# Designing a minibinder for a bacterial phosphoribosyltransferase

The target is a bacterial phosphoribosyltransferase.

Target sequence: MRIISESEFAARIRALLADTRPNVGSVTGPGRSGAIAAVYASHILGVPFIPYGSKVPTHLGSLLIIDTAMESGATLRKAERRYAEASPVVLACYEEPPRVAFWYEARKPQRYRHENDNGPMWEVA

Starting binder: QEELEKEVRKMISAFRSRAKDFEDEAEEAEENKEEYSEEDEEYLEIMAEALDILANLYSEELESLAKGGDEEELEKLLKHMEETHKSFNQ

A model of the two together, with the target as the first chain:
């Protein structure tokens, strides 16, 4: 199975945003895949990331709701309804769940922040 | 410029600290099913992961901007980080 690297994922999101040029002031995403996509979109667009479920600062403009792939669409429709007051724009990076894994799926460093067995969990230098 | 770099590093540290807070609570959620649902644990894990990725991205951007001496861009970065950090600190 092919694994999409962090850099390839970032490049795909950058291309999506360059093509669609959403006019938004903040970004969120449902679930793990949505949150990760939203983090990269936030960084690329230079607008705040909002944890899904939190209040959106509507004075900043419209909200981008982004996800990696659309499965049934139910999750994104629920998200859009939840944030209707923020005039949401909805994007998905893939039209269908791809038959690939992402770096965060193949490797899950969520409980332990040690990339080396002997290092502190903040060590990345 | 050194003051802005110091403030950005403090903010990166705050993101990583908050990620650790979410991670610790997710660990408790796994052990305490009476107070936490499976969705609670998953949400906490997602927030910790998101904060760590943000901290990594901001750290890379700081390194680049500091090297270039871009004071204006450092100020913009700090502003965005503060807004995003607020969204996690309810």
């Amino acid at each position: 199975m092919r694994i999409i690297s962090e850099s390839e994922f970032a490049a795909r999101i950058r291309a999506l945003l360059a093509d669609t040029r959403p006019n938004v002031g903040s970004v969120t995403g449902p679930g793990r895949s949505g949150a990760i996509a939203a983090v990269y979109a936030s960084h690329i667009l230079g607008v705040p990331f909002i944890p899904y479920g939190s209040k959106v600062p509507t004075h900043l403009g419209s909200l981008l709701i982004i996800d990696t792939a659309m499965e049934s669409g139910a999750t994104l429709r629920k998200a859009e309804r939840r944030y209707a007051e923020a005039s949401p724009v909805v994007l998905a990076c893939y039209e269908e769940p791809p038959r690939v894994a992402f770096w965060y799926e193949a490797r899950k460093p969520q409980r332990y922040r040690h990339e080396n067995d002997n290092g502190p969990m903040w060590e990345v230098a | 410029q050194e003051e802005l770099e110091k403030e950005v590093r403090k903010m990166i540290s705050a993101f990583r600290s908050r990620a650790k807070d979410f991670e610790d609570e997710a660990e408790e959620a796994e052990e305490n099913k009476e107070e936490y649902s499976e969705e609670d644990e998953e949400y906490l894990e997602i927030m910790a992961e998101a904060l760590d990725i943000l901290a990594n991205l901001y750290s890379e951007e700081l390194e680049s901007l500091a090297k270039g001496g871009d004071e204006e861009e450092l100020e913009k970065l700090l502003k965005h980080m503060e807004e995003t950090h607020k969204s996690f600190n309810q």

All structures and effects described here are computed predictions, plausible but untested by experiment.

## Thr84→Phe and Phe88→Trp

In the binder's third helix, Thr84 touches target Phe49 and hydrogen-bonds to its backbone, while Phe88 rests against target Phe49 and Pro51. What do larger side chains do here?

Result: The pair is predicted to diminish binding. Phe84 meets target Pro48 and Phe49, but Trp88 only grazes Pro51. The binder shifts and loses its hydrogen bonds to Phe49, suggesting crowding.

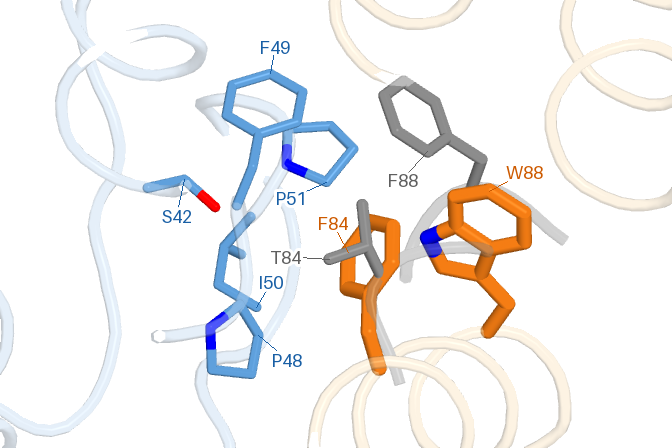
Thr84→Phe and Phe88→Trp near target Phe49 and Pro51, with old side chains gray, new ones orange and target residues blue. Here and below, any dashes link polar atoms that lie close in one sampled model; some don't hold up in repeat predictions, and the text doesn't count them.

## Arg16→Ala, Tyr58→Glu and Ser87→Arg

Binder Arg16 has no steady partner, Tyr58 touches target His43, and Ser87 contacts target Ile50 and hydrogen-bonds to Phe49's backbone. How does rearranging the charges fare?

Result: Predicted binding diminishes sharply, and no reliable pose emerges. Arginine may not fit serine's space, though the substitutions cannot be separated.

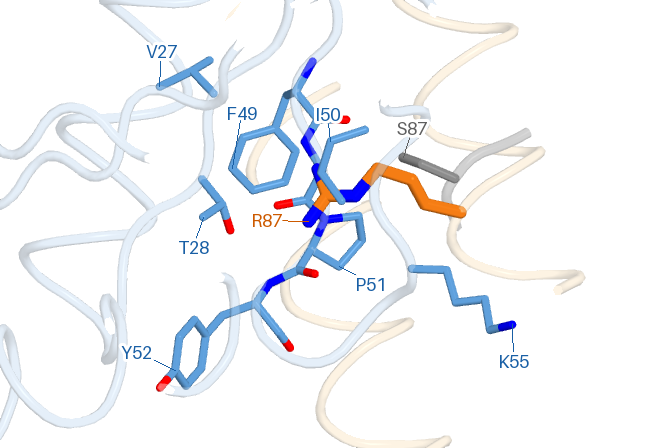
Ser87→Arg overlaid on the earlier pose, near target Phe49 and Ile50.

## Met11→Leu, Tyr43→Lys and Asn89→Gln

Binder Tyr43 hydrogen-bonds to the backbone of target Tyr52; Met11 and Asn89 lack steady contacts. Does that bond matter?

Result: Predicted binding is essentially unchanged. Lys43 merely brushes target Tyr52, and binder Tyr58 leaves target His43, so both contacts seem dispensable. The starting binder stays.

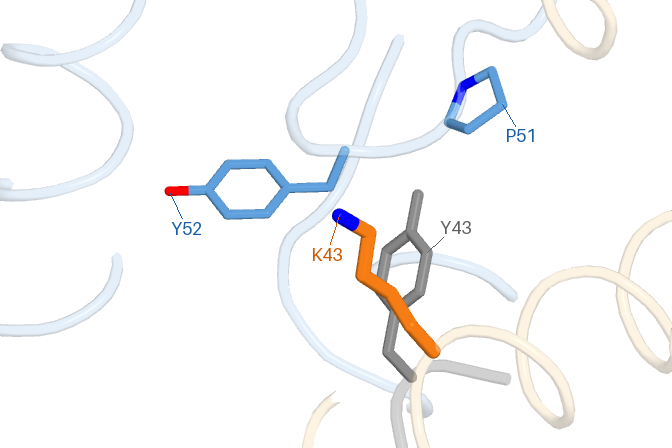
Tyr43→Lys beside target Pro51 and Tyr52.

## Leu57→Tyr

Leu57, in the binder's second helix, lies against target Tyr40 and His43. How does an aromatic ring suit these neighbors?

Result: This substitution alone is predicted to diminish binding greatly. Tyr57 keeps both partners, but the binder moves, losing contact with target Gly31 and Ile36. The ring probably needs more room than leucine.

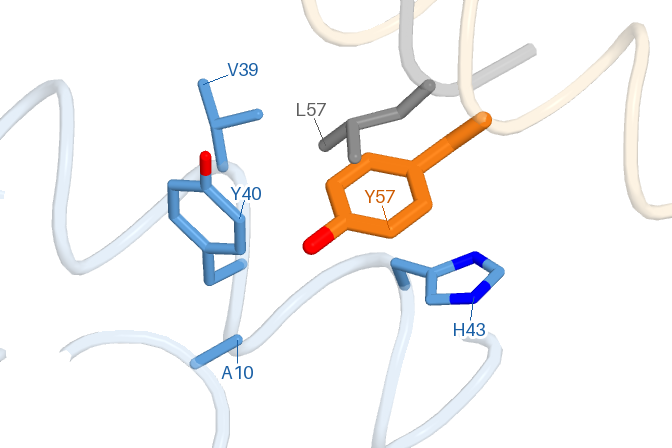
Leu57→Tyr beside target Tyr40 and His43.

## Glu41→Ile, Leu57→Pro and Glu83→Lys

Binder Glu41 forms a salt bridge with target Arg111, Leu57 touches Tyr40 and His43, and Glu83 touches Pro48. What follows from replacing them together?

Result: The design is predicted to diminish binding severely. Lys83 still touches target Pro48, but Ile41 hardly reaches Arg111 and Pro57 retains only His43. Proline, which disrupts helices, is a plausible culprit.

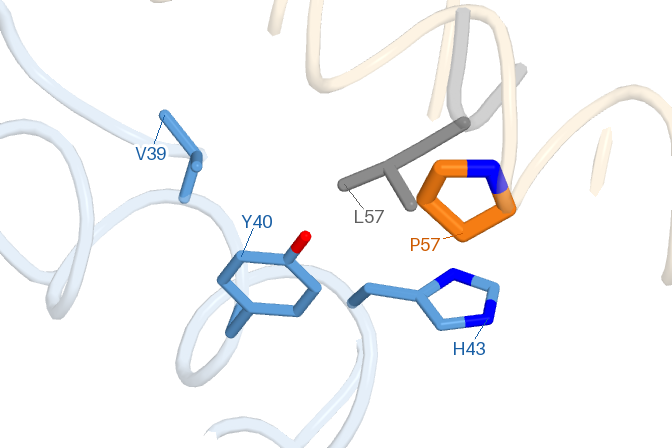
Leu57→Pro near target Val39, Tyr40 and His43.

## Lys20→Leu, Ile46→Glu and Ser87→Lys

Binder Lys20 has no steady contact, Ile46 sits against target Gly31 and Arg32, and Ser87 bonds to Phe49's backbone. What happens with charges at 46 and 87?

Result: The model finds no dependable pose and predicts greatly diminished binding. Losing isoleucine's nonpolar surface or replacing the small serine could each contribute.

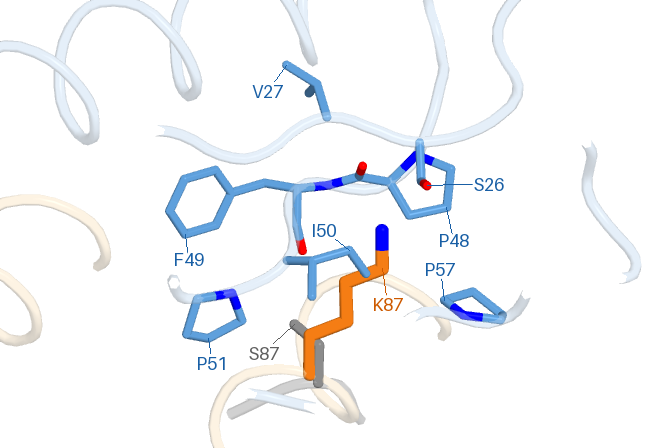
Ser87→Lys overlaid on the earlier pose, near target Phe49 and Ile50.

## Glu45→Met

Glu45, in the binder's second helix, forms a salt bridge with target Arg111. How does an uncharged, flexible side chain compare?

Result: Methionine is predicted to boost binding, making this the best design so far. It settles against target Pro109 and Gln110. Binder Glu49 also reaches Pro109, and Glu83 gains target His59 and Leu60. Covering this loop with nonpolar surface apparently outweighs the salt bridge.

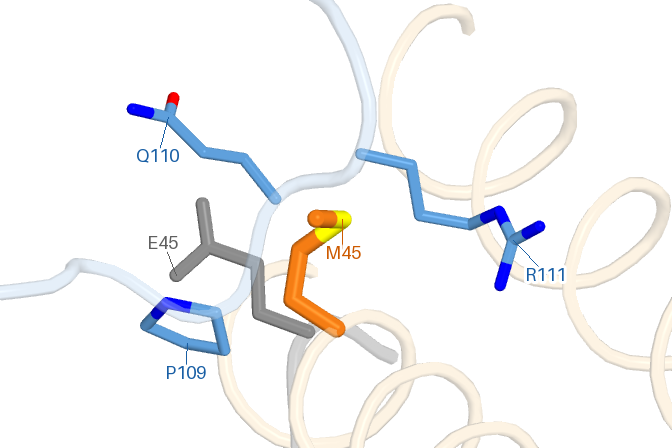
Glu45→Met beside target Pro109, Gln110 and Arg111.

## Ile53→Leu and His80→Gln

Binder Ile53 touches target Ile36, Val39 and Tyr40. Binder His80 touches target Gly46 and Val47, hydrogen-bonding to the latter's backbone. Do such modest changes register?

Result: Together they are predicted to boost binding, and both join Met45 in the best design so far. Gln80 preserves histidine's contacts, while Leu53 turns to target Tyr112. Leucine's different branching may suit that ring, but neither substitution is tested alone.

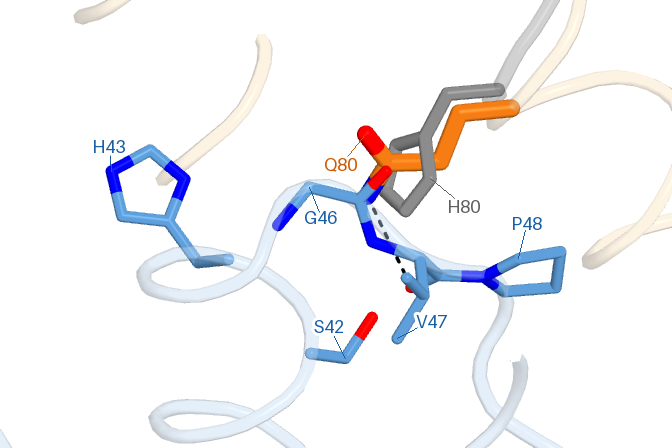
His80→Gln near target Ser42, Gly46 and Val47.

## Leu54→Phe and Phe88→Tyr

Binder Leu54 contacts target Val39 and Phe49; Phe88 contacts Phe49 and Pro51. What does extra bulk around target Phe49 do?

Result: Diminished binding is the prediction. Phe54 adds target Ser42, but the binder shifts, Tyr88 loses steady contact, and Gln80's bond to target Val47 disappears. Crowding is again a likely explanation.

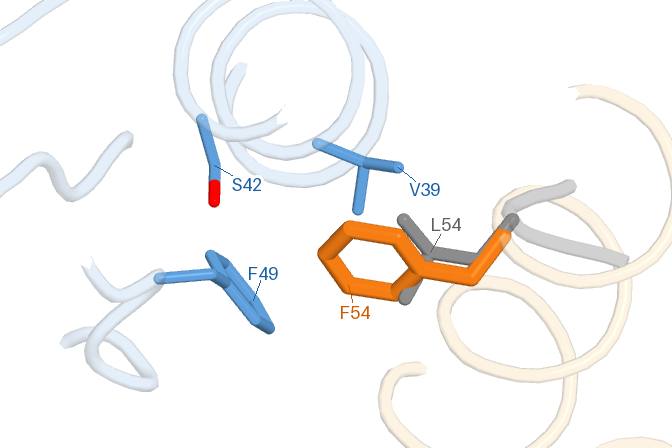
Leu54→Phe near target Val39, Ser42 and Phe49, with the old binder overlaid on the new pose.

## Glu23→Leu, Glu49→Lys and Leu57→Glu

Binder Glu23 pairs with target Arg111. Glu49 pairs with target Arg32, touches Pro109 and hydrogen-bonds to Tyr112, while Leu57 touches Tyr40 and His43. How does the interface respond to this charge pattern?

Result: The combination is predicted to diminish binding. In a shifted pose, Leu23 meets target Met121 and Trp122, Lys49 pairs with Glu6, and Glu57 hydrogen-bonds to His43. These contacts apparently cannot make up for the lost arginine pairings and leucine packing.

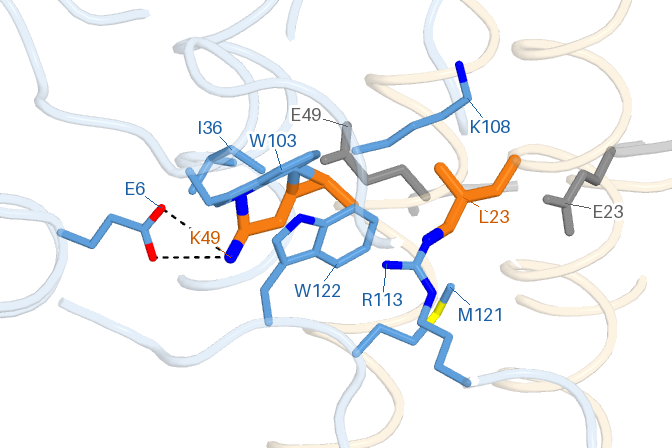
Glu49→Lys and Glu23→Leu near target Glu6, Ile36, Met121 and Trp122.

## Glu3→Pro, Lys20→Glu and Glu23→Gln

In the binder's first helix, Glu3 has no steady contact, Lys20 grazes target Arg111, and Glu23 forms a salt bridge with it. What comes of moving the negative charge?

Result: The model predicts a boost in binding, and all three substitutions are carried forward. Glu20 takes over the salt bridge, Gln23 hydrogen-bonds to target Arg111, and Pro3 makes no steady contact. Binder Arg16 now engages target Tyr112 and Asp117. Removing a positive charge beside Arg111 may help this helix approach.

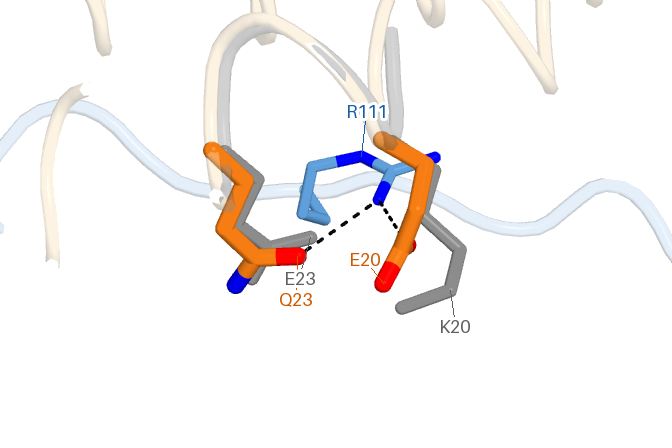
Glu23→Gln and Lys20→Glu around target Arg111.

## Ile46→Trp, Ala48→Gln and Ser87→Tyr

Binder Ile46 now touches target Arg32 and Pro109, Ala48 skims Arg111, and Ser87 bonds to Phe49's backbone. What if all three grow?

Result: They are predicted to diminish binding. Trp46 adds target Gly31, Gln48 leans on Arg111, and Tyr87 spreads across Pro48, Ile50 and Pro57. The polar bonds of binder residues 20, 80 and 87 are lost, which may outweigh the extra packing.

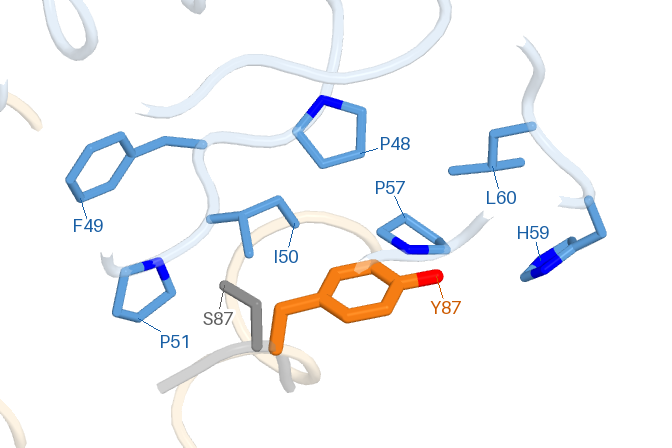
Ser87→Tyr near target Pro48, Ile50 and Pro57.

## Glu63→Ala

Glu63, in the binder's second helix, only brushes target Asn116. What does trimming it do?

Result: The prediction shows little change in binding, so Glu63 stays. Alanine makes no steady contact, suggesting this position contributes little.

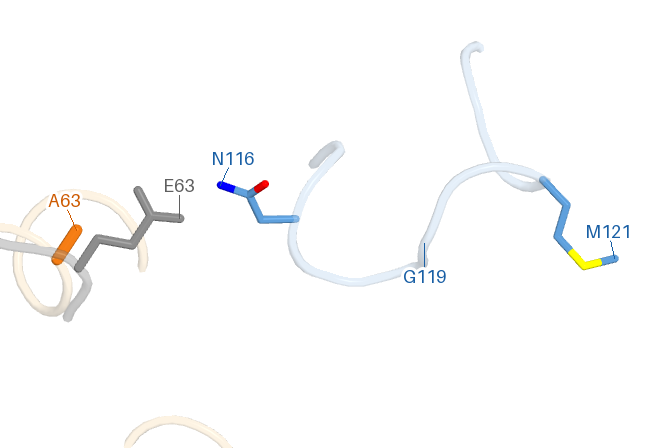
Glu63→Ala near target Asn116.

## Arg16→Glu and Glu61→Leu

Binder Arg16 hydrogen-bonds to target Arg111 and Tyr112 and pairs with Asp117; Glu61 touches target His43. How do a charge reversal and a nonpolar replacement fare?

Result: Binding is predicted to diminish drastically. The binder shifts, Leu61 meets target Phe49, Glu16 finds no partner, and Glu20 and Gln23 release target Arg111. Repulsion between Glu16 and target Asp117 may dislodge the first helix.

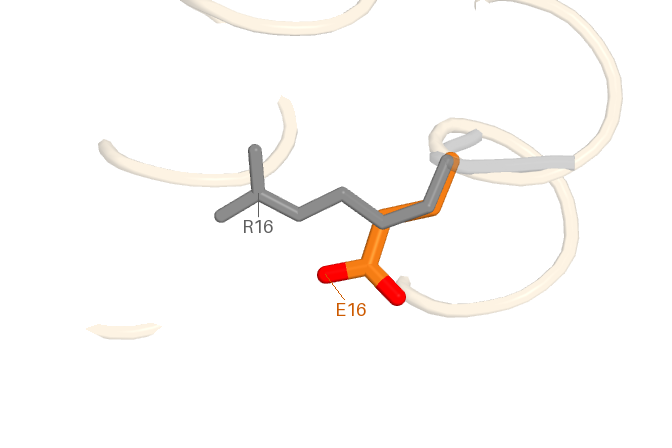
Arg16→Glu, with the old binder overlaid on the new pose and no target residue close enough to draw.

## Ile46→Gln, Glu49→Gln and Leu53→Glu

Along the binder's second helix, Ile46 and Glu49 contact target Arg32 and Pro109, while Leu53 now touches Ile36, Trp103 and Tyr112. What does a more polar face do?

Result: It is predicted to diminish binding steeply, leaving no trustworthy pose. Burying a charge at 53 is probably costly, as may be losing Ile46's packing and Glu49's salt bridge.

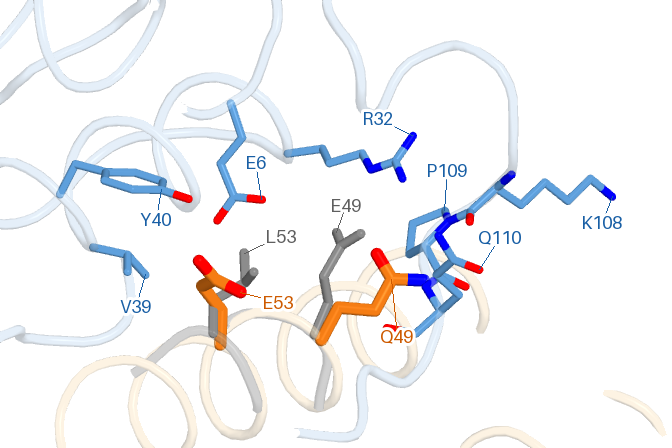
Leu53→Glu and Glu49→Gln overlaid on the earlier pose, near target Arg32, Val39 and Tyr40.

## Gln23→Glu and Phe88→Gln

Binder Gln23 hydrogen-bonds to target Arg111, and Phe88 rests on target Phe49 and Pro51. Do the amide and the ring matter?

Result: Predicted binding holds roughly level, and neither substitution is kept. Glu23 pairs with target Arg111 in place of Glu20. Gln88 touches Pro51 and hydrogen-bonds to Phe49's backbone, perhaps compensating for the missing ring.

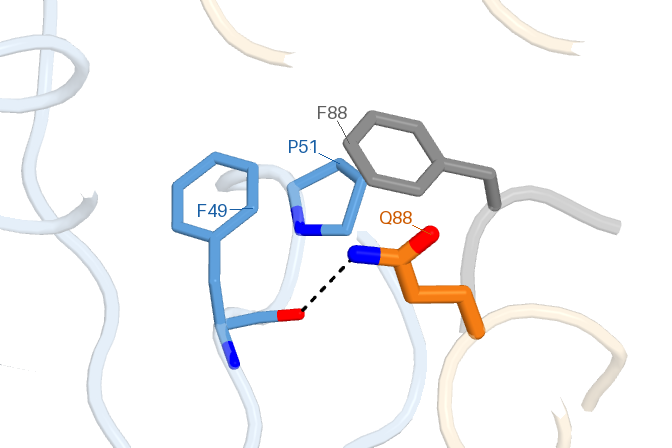
Phe88→Gln beside target Phe49 and Pro51.

## Gln1→Phe and Glu60→Val

Binder Gln1 has no steady contact, and Glu60 just grazes target His114. What do nonpolar side chains do at these edges?

Result: The pair is predicted to diminish binding. Phe1 finds no partner, and Val60 touches target Trp122. Binder Arg16 loses target Asp117, and Leu53 loses Ile36 and Trp103, so a peripheral gain may come at the expense of more useful contacts.

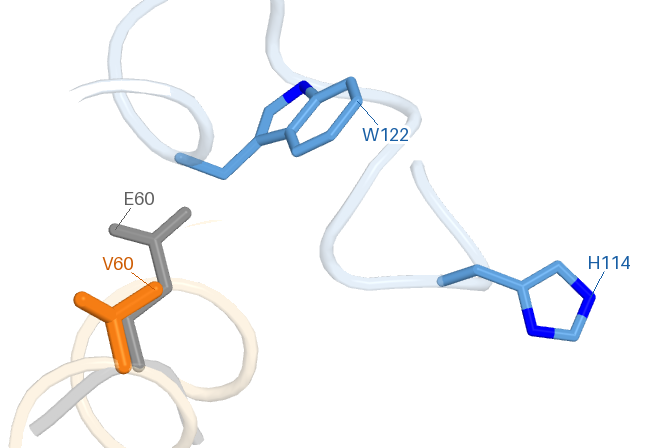
Glu60→Val near target His114 and Trp122.

## What this target wants from a binder

The best design overall carries Glu3→Pro, Lys20→Glu, Glu23→Gln, Glu45→Met, Ile53→Leu and His80→Gln. It has a confidently modelled interface and is predicted to boost binding greatly over the start.

Final binder: QEPLEKEVRKMISAFRSRAEDFQDEAEEAEENKEEYSEEDEEYLMIMAEALDLLANLYSEELESLAKGGDEEELEKLLKQMEETHKSFNQ

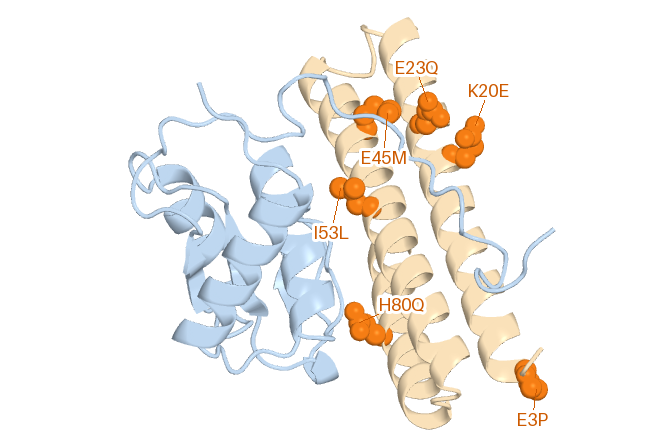
The final complex, with the target pale blue, the binder pale orange and substituted side chains as orange spheres.

The predictions favor a second helix with medium-sized nonpolar side chains: Met45 and Ile46 by target Pro109, Leu53 by Ile36 and Tyr112, Leu54 by Phe49, and Leu57 by Tyr40 and His43. Only Met45 and Leu57 are supported by single substitutions.

Around this core, they favor complementary charges: binder Glu49 for target Arg32, Arg16 for Asp117, and an acid at 20 or 23 for Arg111. In the third helix, they favor Gln80 and the small Thr84 and Ser87, which hydrogen-bond to the target's backbone at Val47 and Phe49. Binder positions 43 and 63 appear tolerant, and 88 seems to accept phenylalanine or glutamine.

Although the evidence comes mostly from combined substitutions, the predictions argue against extra bulk around target Phe49, long side chains at binder position 87, polar ones at 46 or 53, charge reversals at 16 or 49, and tyrosine, proline or glutamate at 57.